The target is Coenzyme PQQ synthesis protein D from Intestinibacter bartlettii.

Target sequence: MWFNVIMKIKSGYIFRNIADQPMVIPVSDRIADFNGIISLNEAGAFLWRLLEPGAERDELISALLGEYDLSRTDAEKDVDDFIKILSERNVLENQ

Starting nanobody, numbered sequentially along the chain: QVQLVESGGGLVQPGGSLRLSCAASGSIFGINIRGWYRQAPGKQRELVAHISSGGSTDYADSVKGRFTISRDNAKNTVYLQMNSLKPEDTAVYYCNEFRFDGPSGGVGIYDVTVSWGQGTQVTVSS

The two are predicted to dock like this:
Amino acid sequence: MWFNVIMKIKSGYIFRNIADQPMVIPVSDRIADFNGIISLNEAGAFLWRLLEPGAERDELISALLGEYDLSRTDAEKDVDDFIKILSERNVLENQ
Amino acid sequence: QVQLVESGGGLVQPGGSLRLSCAASGSIFGINIRGWYRQAPGKQRELVAHISSGGSTDYADSVKGRFTISRDNAKNTVYLQMNSLKPEDTAVYYCNEFRFDGPSGGVGIYDVTVSWGQGTQVTVSS
Repeated sequence: MWFNVIMKIKSGYIFRNIADQPMVIPVSDRIADFNGIISLNEAGAFLWRLLEPGAERDELISALLGEYDLSRTDAEKDVDDFIKILSERNVLENQ
Repeated sequence: QVQLVESGGGLVQPGGSLRLSCAASGSIFGINIRGWYRQAPGKQRELVAHISSGGSTDYADSVKGRFTISRDNAKNTVYLQMNSLKPEDTAVYYCNEFRFDGPSGGVGIYDVTVSWGQGTQVTVSS
């Protein structure tokens, strides 16, 4: 199976730095309803920003390898783990 | 879960000052962001200020230069020093906490739990 499917963050999520902490917040009619908020470390935020317009798996892996000092095996695992978590939280289009 | 209790609200003249306190108890340590929000009658709750465990701060544009958020980790308390108060600052002020829970995957994803206090009234009246 070829892994060139475009993955994209659903509309209705916003990325903000809150006191220098990357946070992803579901857009709501009521700000007090902060349900489903995710916080990201630096690498997670990097991947999230790439997924906002849409990206393929190999693009994410290549971007990690270019930005961070890690093996390709580690980059593949990190991307796959990140995508799995996002899929489980239903934040990707094609879910 | 953390319990948050605000204090220090009251009635003050325009141009005056107040200091709000937010004491935390319960499961109080870990990675968190503490903050202040406010809600005027008939309006939605809005951000005033945030402070992280490491001391990084944010402010709403409407309060920059007038309000200062700070924290005393030994007392598990966050403060909001409010100077040069204006009638439009009249609101119920709520403290909150974003607490970061759960394991980081290889790329570091945390679930965030939000806790709120009951609020303290600030009234700025000429």

All structures and binding effects here come from computation rather than measurement.

## Design 1

S52D+F98T+F100L alters the starting nanobody's CDR2 and CDR3. S52 grazes target A19, F98 packs against target I18, M23, F34 and I37, and F100 against target Q21, M23 and S39.

Predicted binding is much weaker, so the start remains the working design. No reliable pose emerges. Shrinking both aromatic side chains while adding a charge may leave this largely hydrophobic patch poorly covered.

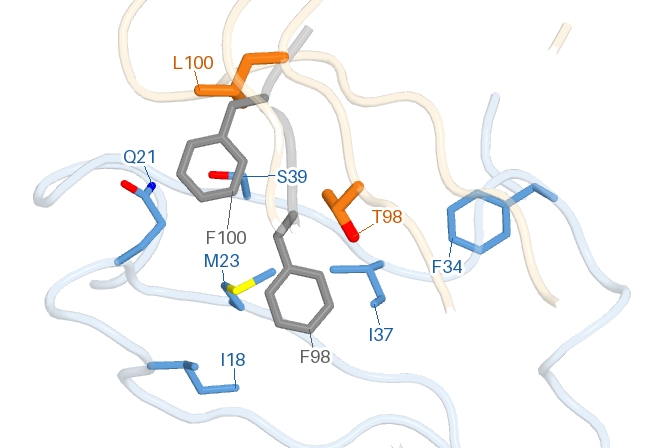
F98T and F100L with target I18, Q21, M23, F34, I37 and S39, showing old side chains in gray, new ones in orange and target residues in blue. The close-ups each come from a single predicted structure, whose polar contacts are dashed; the text goes by what most predictions agree on, which may be fewer bonds.

## Design 2

In D58I+G106S+I109F, the original D58 of CDR2 hydrogen-bonds to the backbone of target A19. In CDR3, G106 brushes target D78, and I109 nestles against target I38, F82 and I85.

This design underperforms badly in silico and is dropped. Its placement is uncertain, but isoleucine cannot make D58's hydrogen bond, and phenylalanine may crowd I109's site.

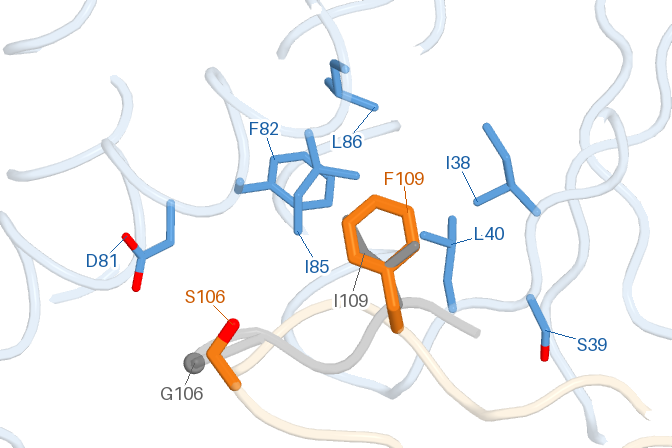
I109F and G106S with target I38, D81, F82 and I85.

## Design 3

S52T+S56A+V114D replaces two CDR2 serines and a CDR3 valine. S52 lies at the edge of target A19, S56 contacts target A19 and hydrogen-bonds to D20, and V114 rests on target F34.

The design is predicted to bind far more weakly and is not kept. The model cannot place it convincingly. Losing the S56 hydroxyl or putting a charge against an aromatic ring could each be costly.

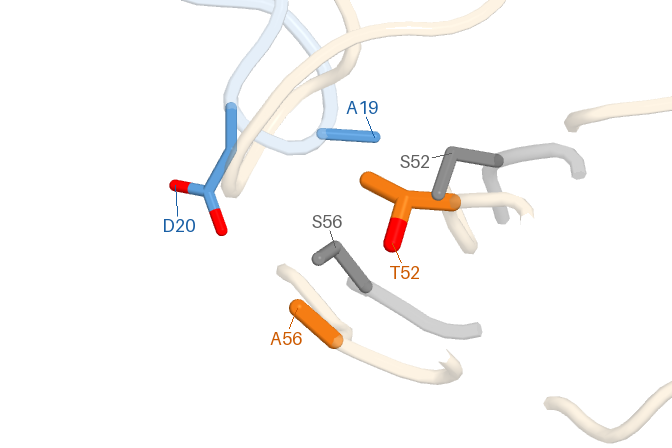
S56A and S52T, overlaid on the working design's pose, with target A19 and D20.

## Design 4

S52G+F98G+V107L comes next. S52 makes only glancing contact with target A19, while F98 covers target I18, M23, F34 and I37. V107, in CDR3, occupies a pocket between helices, lined by target A43, L47, D78 and F82.

Predicted binding is reduced, and the working design stands. The pose is unresolved. Glycine at 98 plausibly leaves a cavity and loosens the loop, while leucine may fit the pocket poorly.

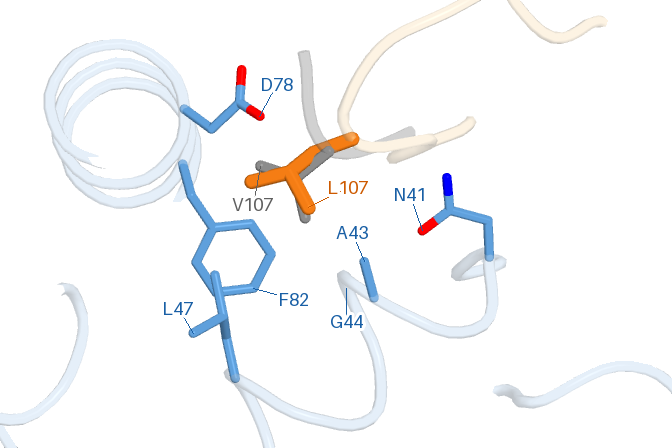
V107L with target A43, L47, D78 and F82.

## Design 5

I33D+G108S changes CDR1 and CDR3. I33 lies against target I18, A19 and Q21, and G108 makes a backbone-to-backbone hydrogen bond with target N41.

A large drop in predicted binding rules out the pair, and no dependable pose is found. Aspartate is costly to bury against nonpolar groups, and a side chain at 108 might disturb the backbone pairing.

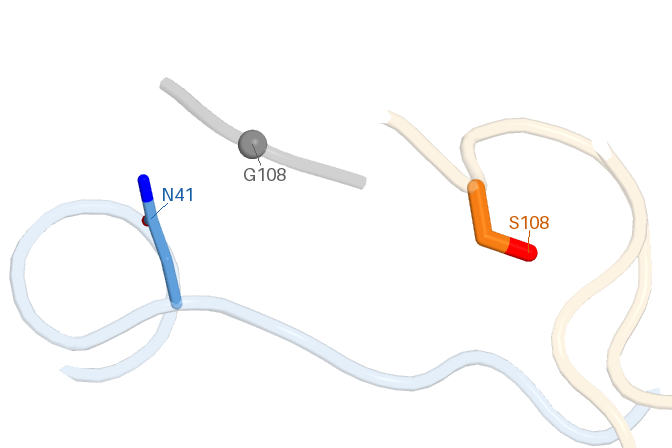
G108S, overlaid on the working design's pose, with target N41.

## Design 6

H50L+F100S+V107H replaces the CDR2 histidine that leans on target I18. It also replaces F100, which meets target Q21, M23 and S39, and V107, in the pocket by target L47 and F82.

The design is predicted to bind much more weakly and is set aside. Its contacts cannot be trusted, though making both CDR3 positions more polar probably sacrifices hydrophobic packing.

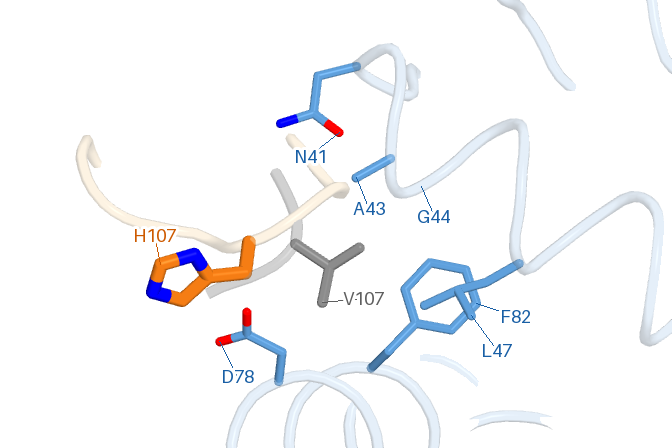
V107H with target A43, L47, D78 and F82.

## Design 7

S52W+I109F enlarges two side chains. S52 hardly reaches target A19, whereas I109 sits against target I38, F82 and I85.

In silico the pair falls far short of the working design, which stays. No clear binding mode appears. Both I109F designs fare poorly, consistent with limited room there, but neither tests that replacement alone.

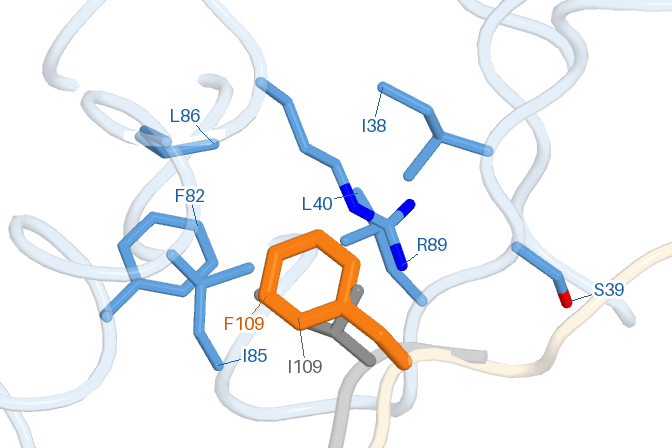
I109F with target I38, F82, I85 and L86.

## Design 8

I51F+D58S lies wholly within CDR2. I51 skims target A19, and D58 hydrogen-bonds to that residue's backbone.

Predicted binding is sharply reduced, and neither replacement is retained. The complex is poorly defined. Serine may be too short to keep the bond, and phenylalanine could distort the base of the loop.

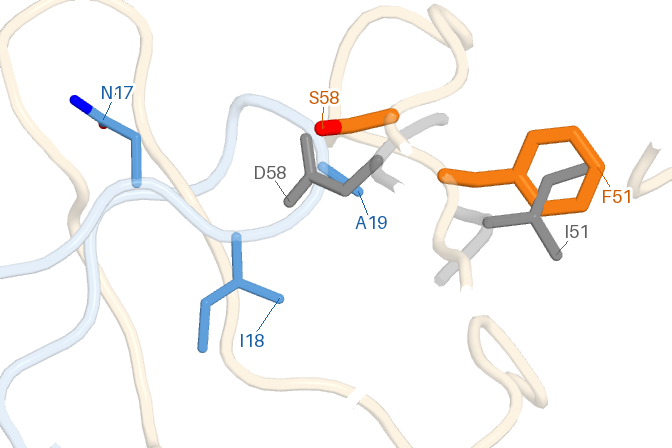
D58S and I51F, overlaid on the working design's pose, with target N17, I18 and A19.

## Design 9

I33D+D58G approaches one target segment from two loops. I33 packs against target I18, A19 and Q21, while D58 bonds to the A19 backbone.

This design also underperforms by a wide margin in silico and is discarded. Although it has no credible pose, removing both nonpolar packing and a hydrogen bond there is a likely cause.

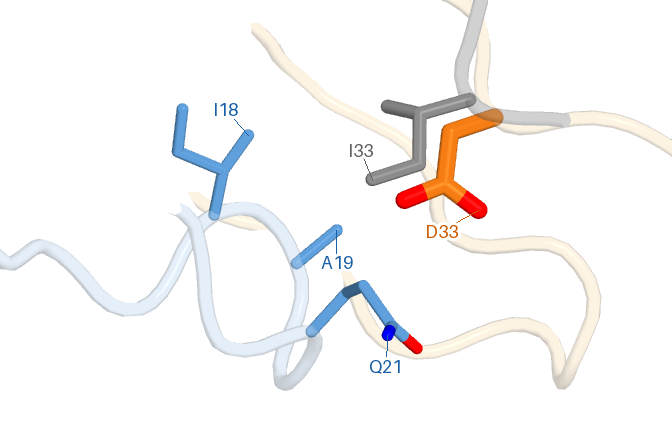
I33D, overlaid on the working design's pose, with target I18, A19 and Q21.

## Design 10

F98L+V107T changes two hydrophobic CDR3 residues. F98 touches target I18, M23, F34 and I37, and V107 touches target A43, L47, D78 and F82.

Predicted binding is weaker, so the working design is unchanged. The docking is uncertain. Threonine matches valine's shape but brings a hydroxyl into a mostly nonpolar pocket, a possible penalty that cannot be separated from the effect of F98L.

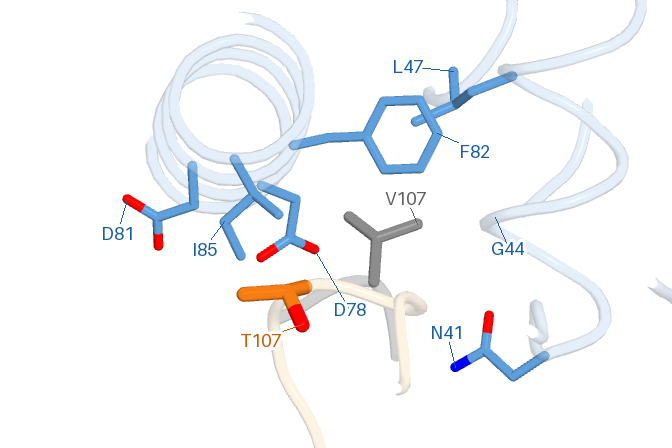
V107T with target L47, D78, F82 and I85.

## Design 11

D58R+F100R+D111N shifts the binder toward positive charge. D58 bonds to the backbone of target A19, F100 contacts target Q21, M23 and S39, and D111 in CDR3 forms a salt bridge with target R89.

The design is predicted to bind more weakly and is not adopted. No pose is well supported. Asparagine cannot preserve the salt bridge, and the arginines may be poor substitutes at their sites.

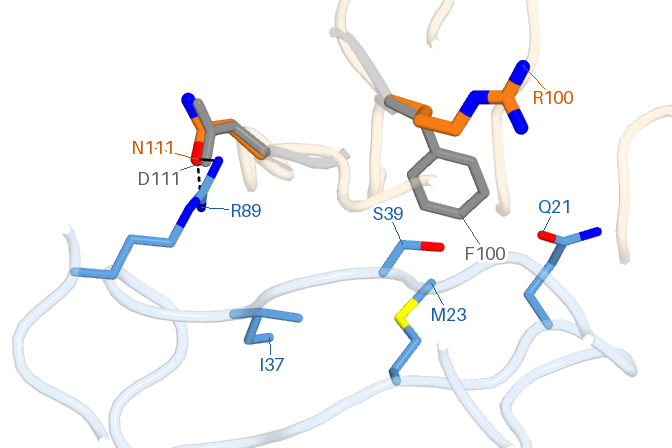
F100R and D111N with target Q21, M23, S39 and R89.

## Design 12

F98Y+I109L+Y110L keeps to CDR3. F98 covers the patch around target M23 and F34, I109 meets target I38, F82 and I85, and Y110 both rests on target S39 and pairs with its backbone.

The combination underperforms in silico and is left behind. The replacements are fairly conservative, and without a trustworthy pose the contacts offer no explanation.

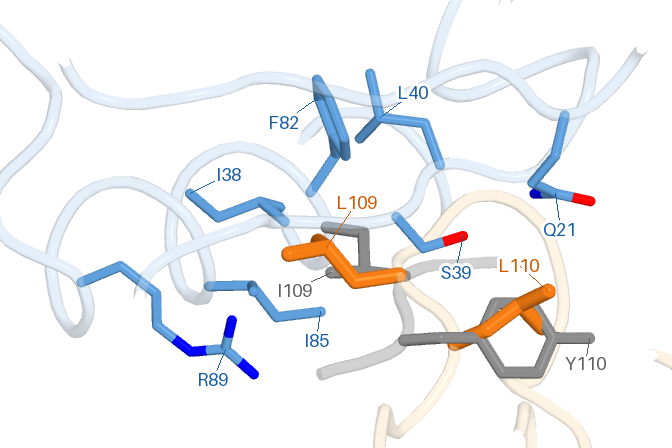
I109L and Y110L with target I38, S39, F82 and I85.

## Design 13

S52D+G105I+G106K replaces three small residues. S52 and the CDR3 glycines G105 and G106 make only marginal contact with target A19, I85 and D78, respectively.

Predicted binding falls steeply, leaving the start as the working design. The pose is again unsettled. Aspartate at 52 might repel nearby target D20, or losing both glycines together might strain the loop.

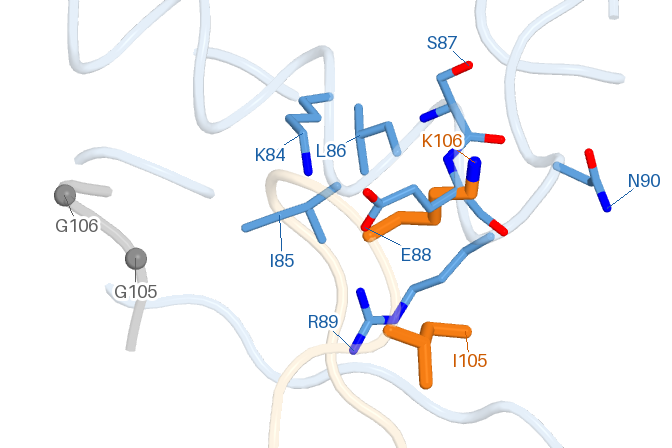
G106K and G105I, overlaid on the working design's pose, with target K84, I85, E88 and R89.

## Design 14

S52N+F100L changes the serine that grazes target A19 and the phenylalanine lying on target Q21, M23 and S39.

The pair is predicted to bind far more tightly and becomes the working design. N52 packs against target A19 and hydrogen-bonds to its backbone, while binder S56 loses its A19 contact. L100 keeps target Q21 and S39. Binder G106 gains a backbone hydrogen bond to target N41, and Y110 now contacts target L40 and N41.

Asparagine's neutral amide may offer the reach and bonding that the other residues tried at 52 lack, while leucine may let CDR3 settle differently. F100L was also in design 1, so its value may depend on its companions.

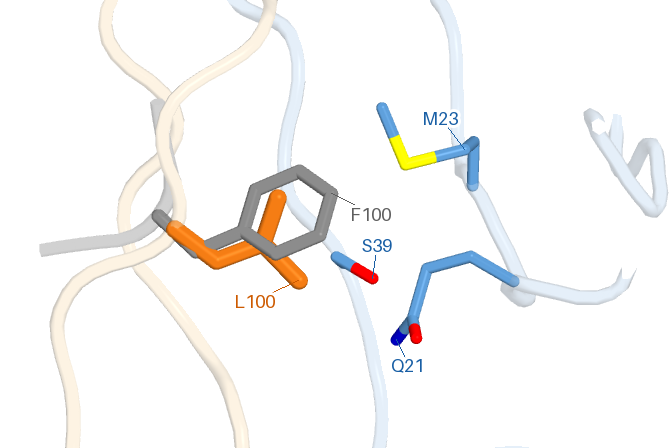
F100L with target Q21, M23 and S39.

## Design 15

L100Q+G108V alters the leucine on target Q21 and S39 and the glycine whose backbone hydrogen-bonds to target N41.

Predicted binding is weaker, so design 14 stays. Q100 only skims its former partners. V108 keeps the backbone pairing and packs against target N41, and binder S104 and V107 gain hydrogen bonds to target R89 and N41, respectively. However, binder G106 loses its bond to N41, V107 leaves target A43, and S56 no longer packs against target D20. The new bonds apparently do not make up for looser packing and a shifted loop.

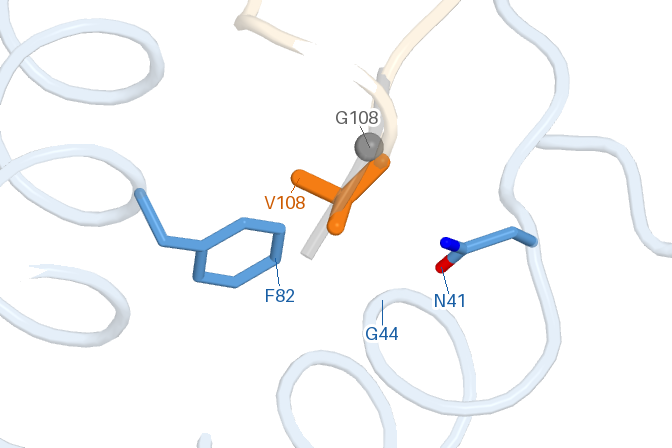
G108V with target N41, G44 and F82.

## Design 16

G106R+V107P replaces CDR3 neighbors. The G106 backbone hydrogen-bonds to target N41, and V107 fills the pocket of target A43, L47, D78 and F82.

Predicted binding is improved, and both replacements enter the working design. R106 keeps the backbone bond and adds packing and a salt bridge with target D78. P107 retains all of valine's partners, and binder I109 gains contact with target R89.

Arginine probably suits the pocket's acidic rim, while proline, compact and nonpolar, may fill it and stiffen the loop. Their separate contributions are unknown.

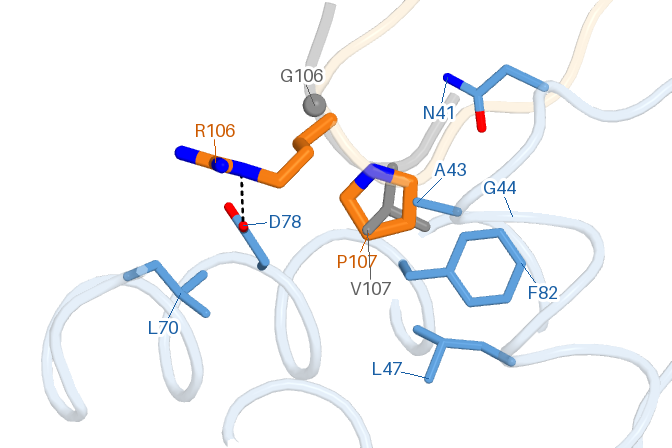
V107P and G106R with target N41, A43, L47, D78 and F82.

## Design 17

I31R+F98L+G102S spans CDR1 and CDR3. I31 brushes target Q21, F98 now rests on target M23, F34 and I37, and G102 has no consistent partner.

This design outperforms the working design in silico and succeeds it. S102 hydrogen-bonds to target S39 and packs against N41, L98 keeps only target I37, and R31 makes no stable contact. Binder I33 gains target A19, and binder framework L47 gains target R16 and F34. Binder L100 and Y110 lose packing with target S39, and Y110 also leaves target L40.

The serine bond and framework contacts may outweigh the lost packing. F98L also appeared in design 10, so it cannot be called beneficial by itself.

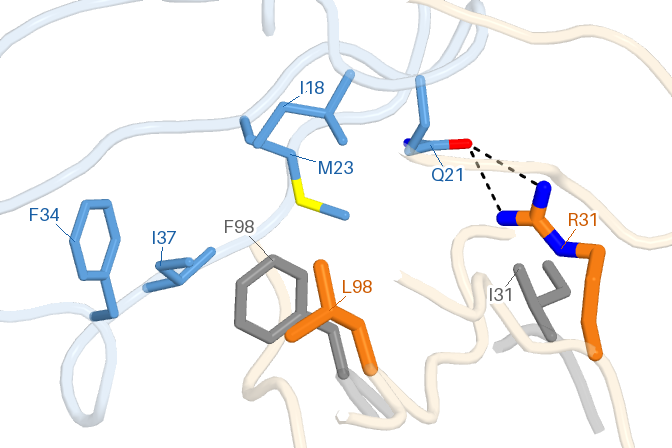
F98L and I31R with target I18, Q21, M23, F34 and I37.

## Design 18

I33L+P107V+V112I exchanges three nonpolar residues. I33 contacts target I18, A19 and Q21, P107 sits in the pocket by target L47 and F82, and V112 in CDR3 lies along target I37, I38 and S39.

Predicted binding is much weaker, and design 17 is retained. V107 keeps the pocket contacts and adds target L64, and I112 keeps its partners, but L33 trades all of its own for target M23. Binder N52 stops packing against target A19, D58 swaps its hydrogen bond there for simple contact, and binder L47 loses target R16.

Despite small gains elsewhere, a disturbed grip around target A19 is a plausible cause. Losing proline's rigidity may also contribute.

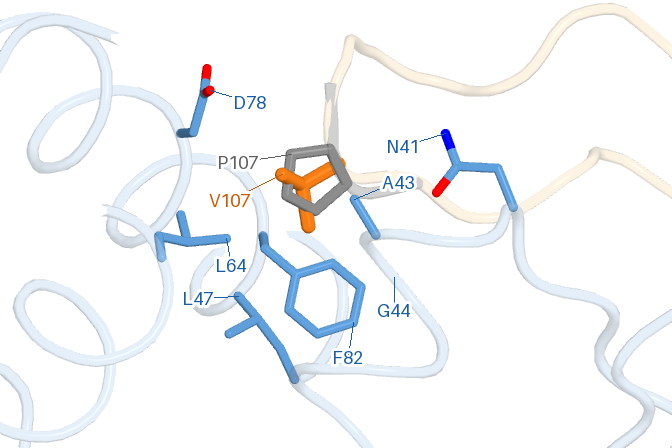
P107V with target A43, L47, L64, D78 and F82.

## The resulting binder

The best overall is design 17, carrying I31R+S52N+F98L+F100L+G102S+G106R+V107P. It has a confidently modelled interface and is predicted to bind far more tightly than the start.

Final sequence: QVQLVESGGGLVQPGGSLRLSCAASGSIFGRNIRGWYRQAPGKQRELVAHINSGGSTDYADSVKGRFTISRDNAKNTVYLQMNSLKPEDTAVYYCNELRLDSPSGRPGIYDVTVSWGQGTQVTVSS

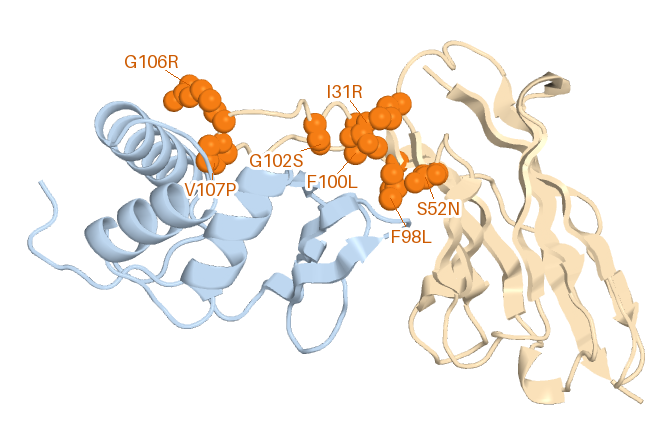
The final complex, with the target in pale blue, the binder in pale orange and side chains that differ from the start as orange spheres.

## What the predictions favor

No replacement was tested alone, so these preferences are inferences. The predictions favor a CDR3 that pairs with the backbone of target S39 and N41 through binder Y110 and G108, supported by a small hydrogen-bonding side chain at 102. Compact nonpolar residues suit the hydrophobic sites: P107 by target L47 and F82, I109 by I38 and I85, and V112 along I37 to S39. Leucine suffices at 98 and 100. Complementary charges flank these sites, with binder R106 meeting target D78 and D81, and binder D111 meeting target R89.

Around target I18 to Q21, the predictions favor isoleucine at binder 33 for packing, with N52, S56 and D58 hydrogen-bonding to target A19 and D20. Binder framework Y37, L47 and W116 cover target F34.

They disfavor designs with polar residues at 33, 100 or 107, phenylalanine at 109, a side chain at 108, or the loss of either aspartate at 58 or 111.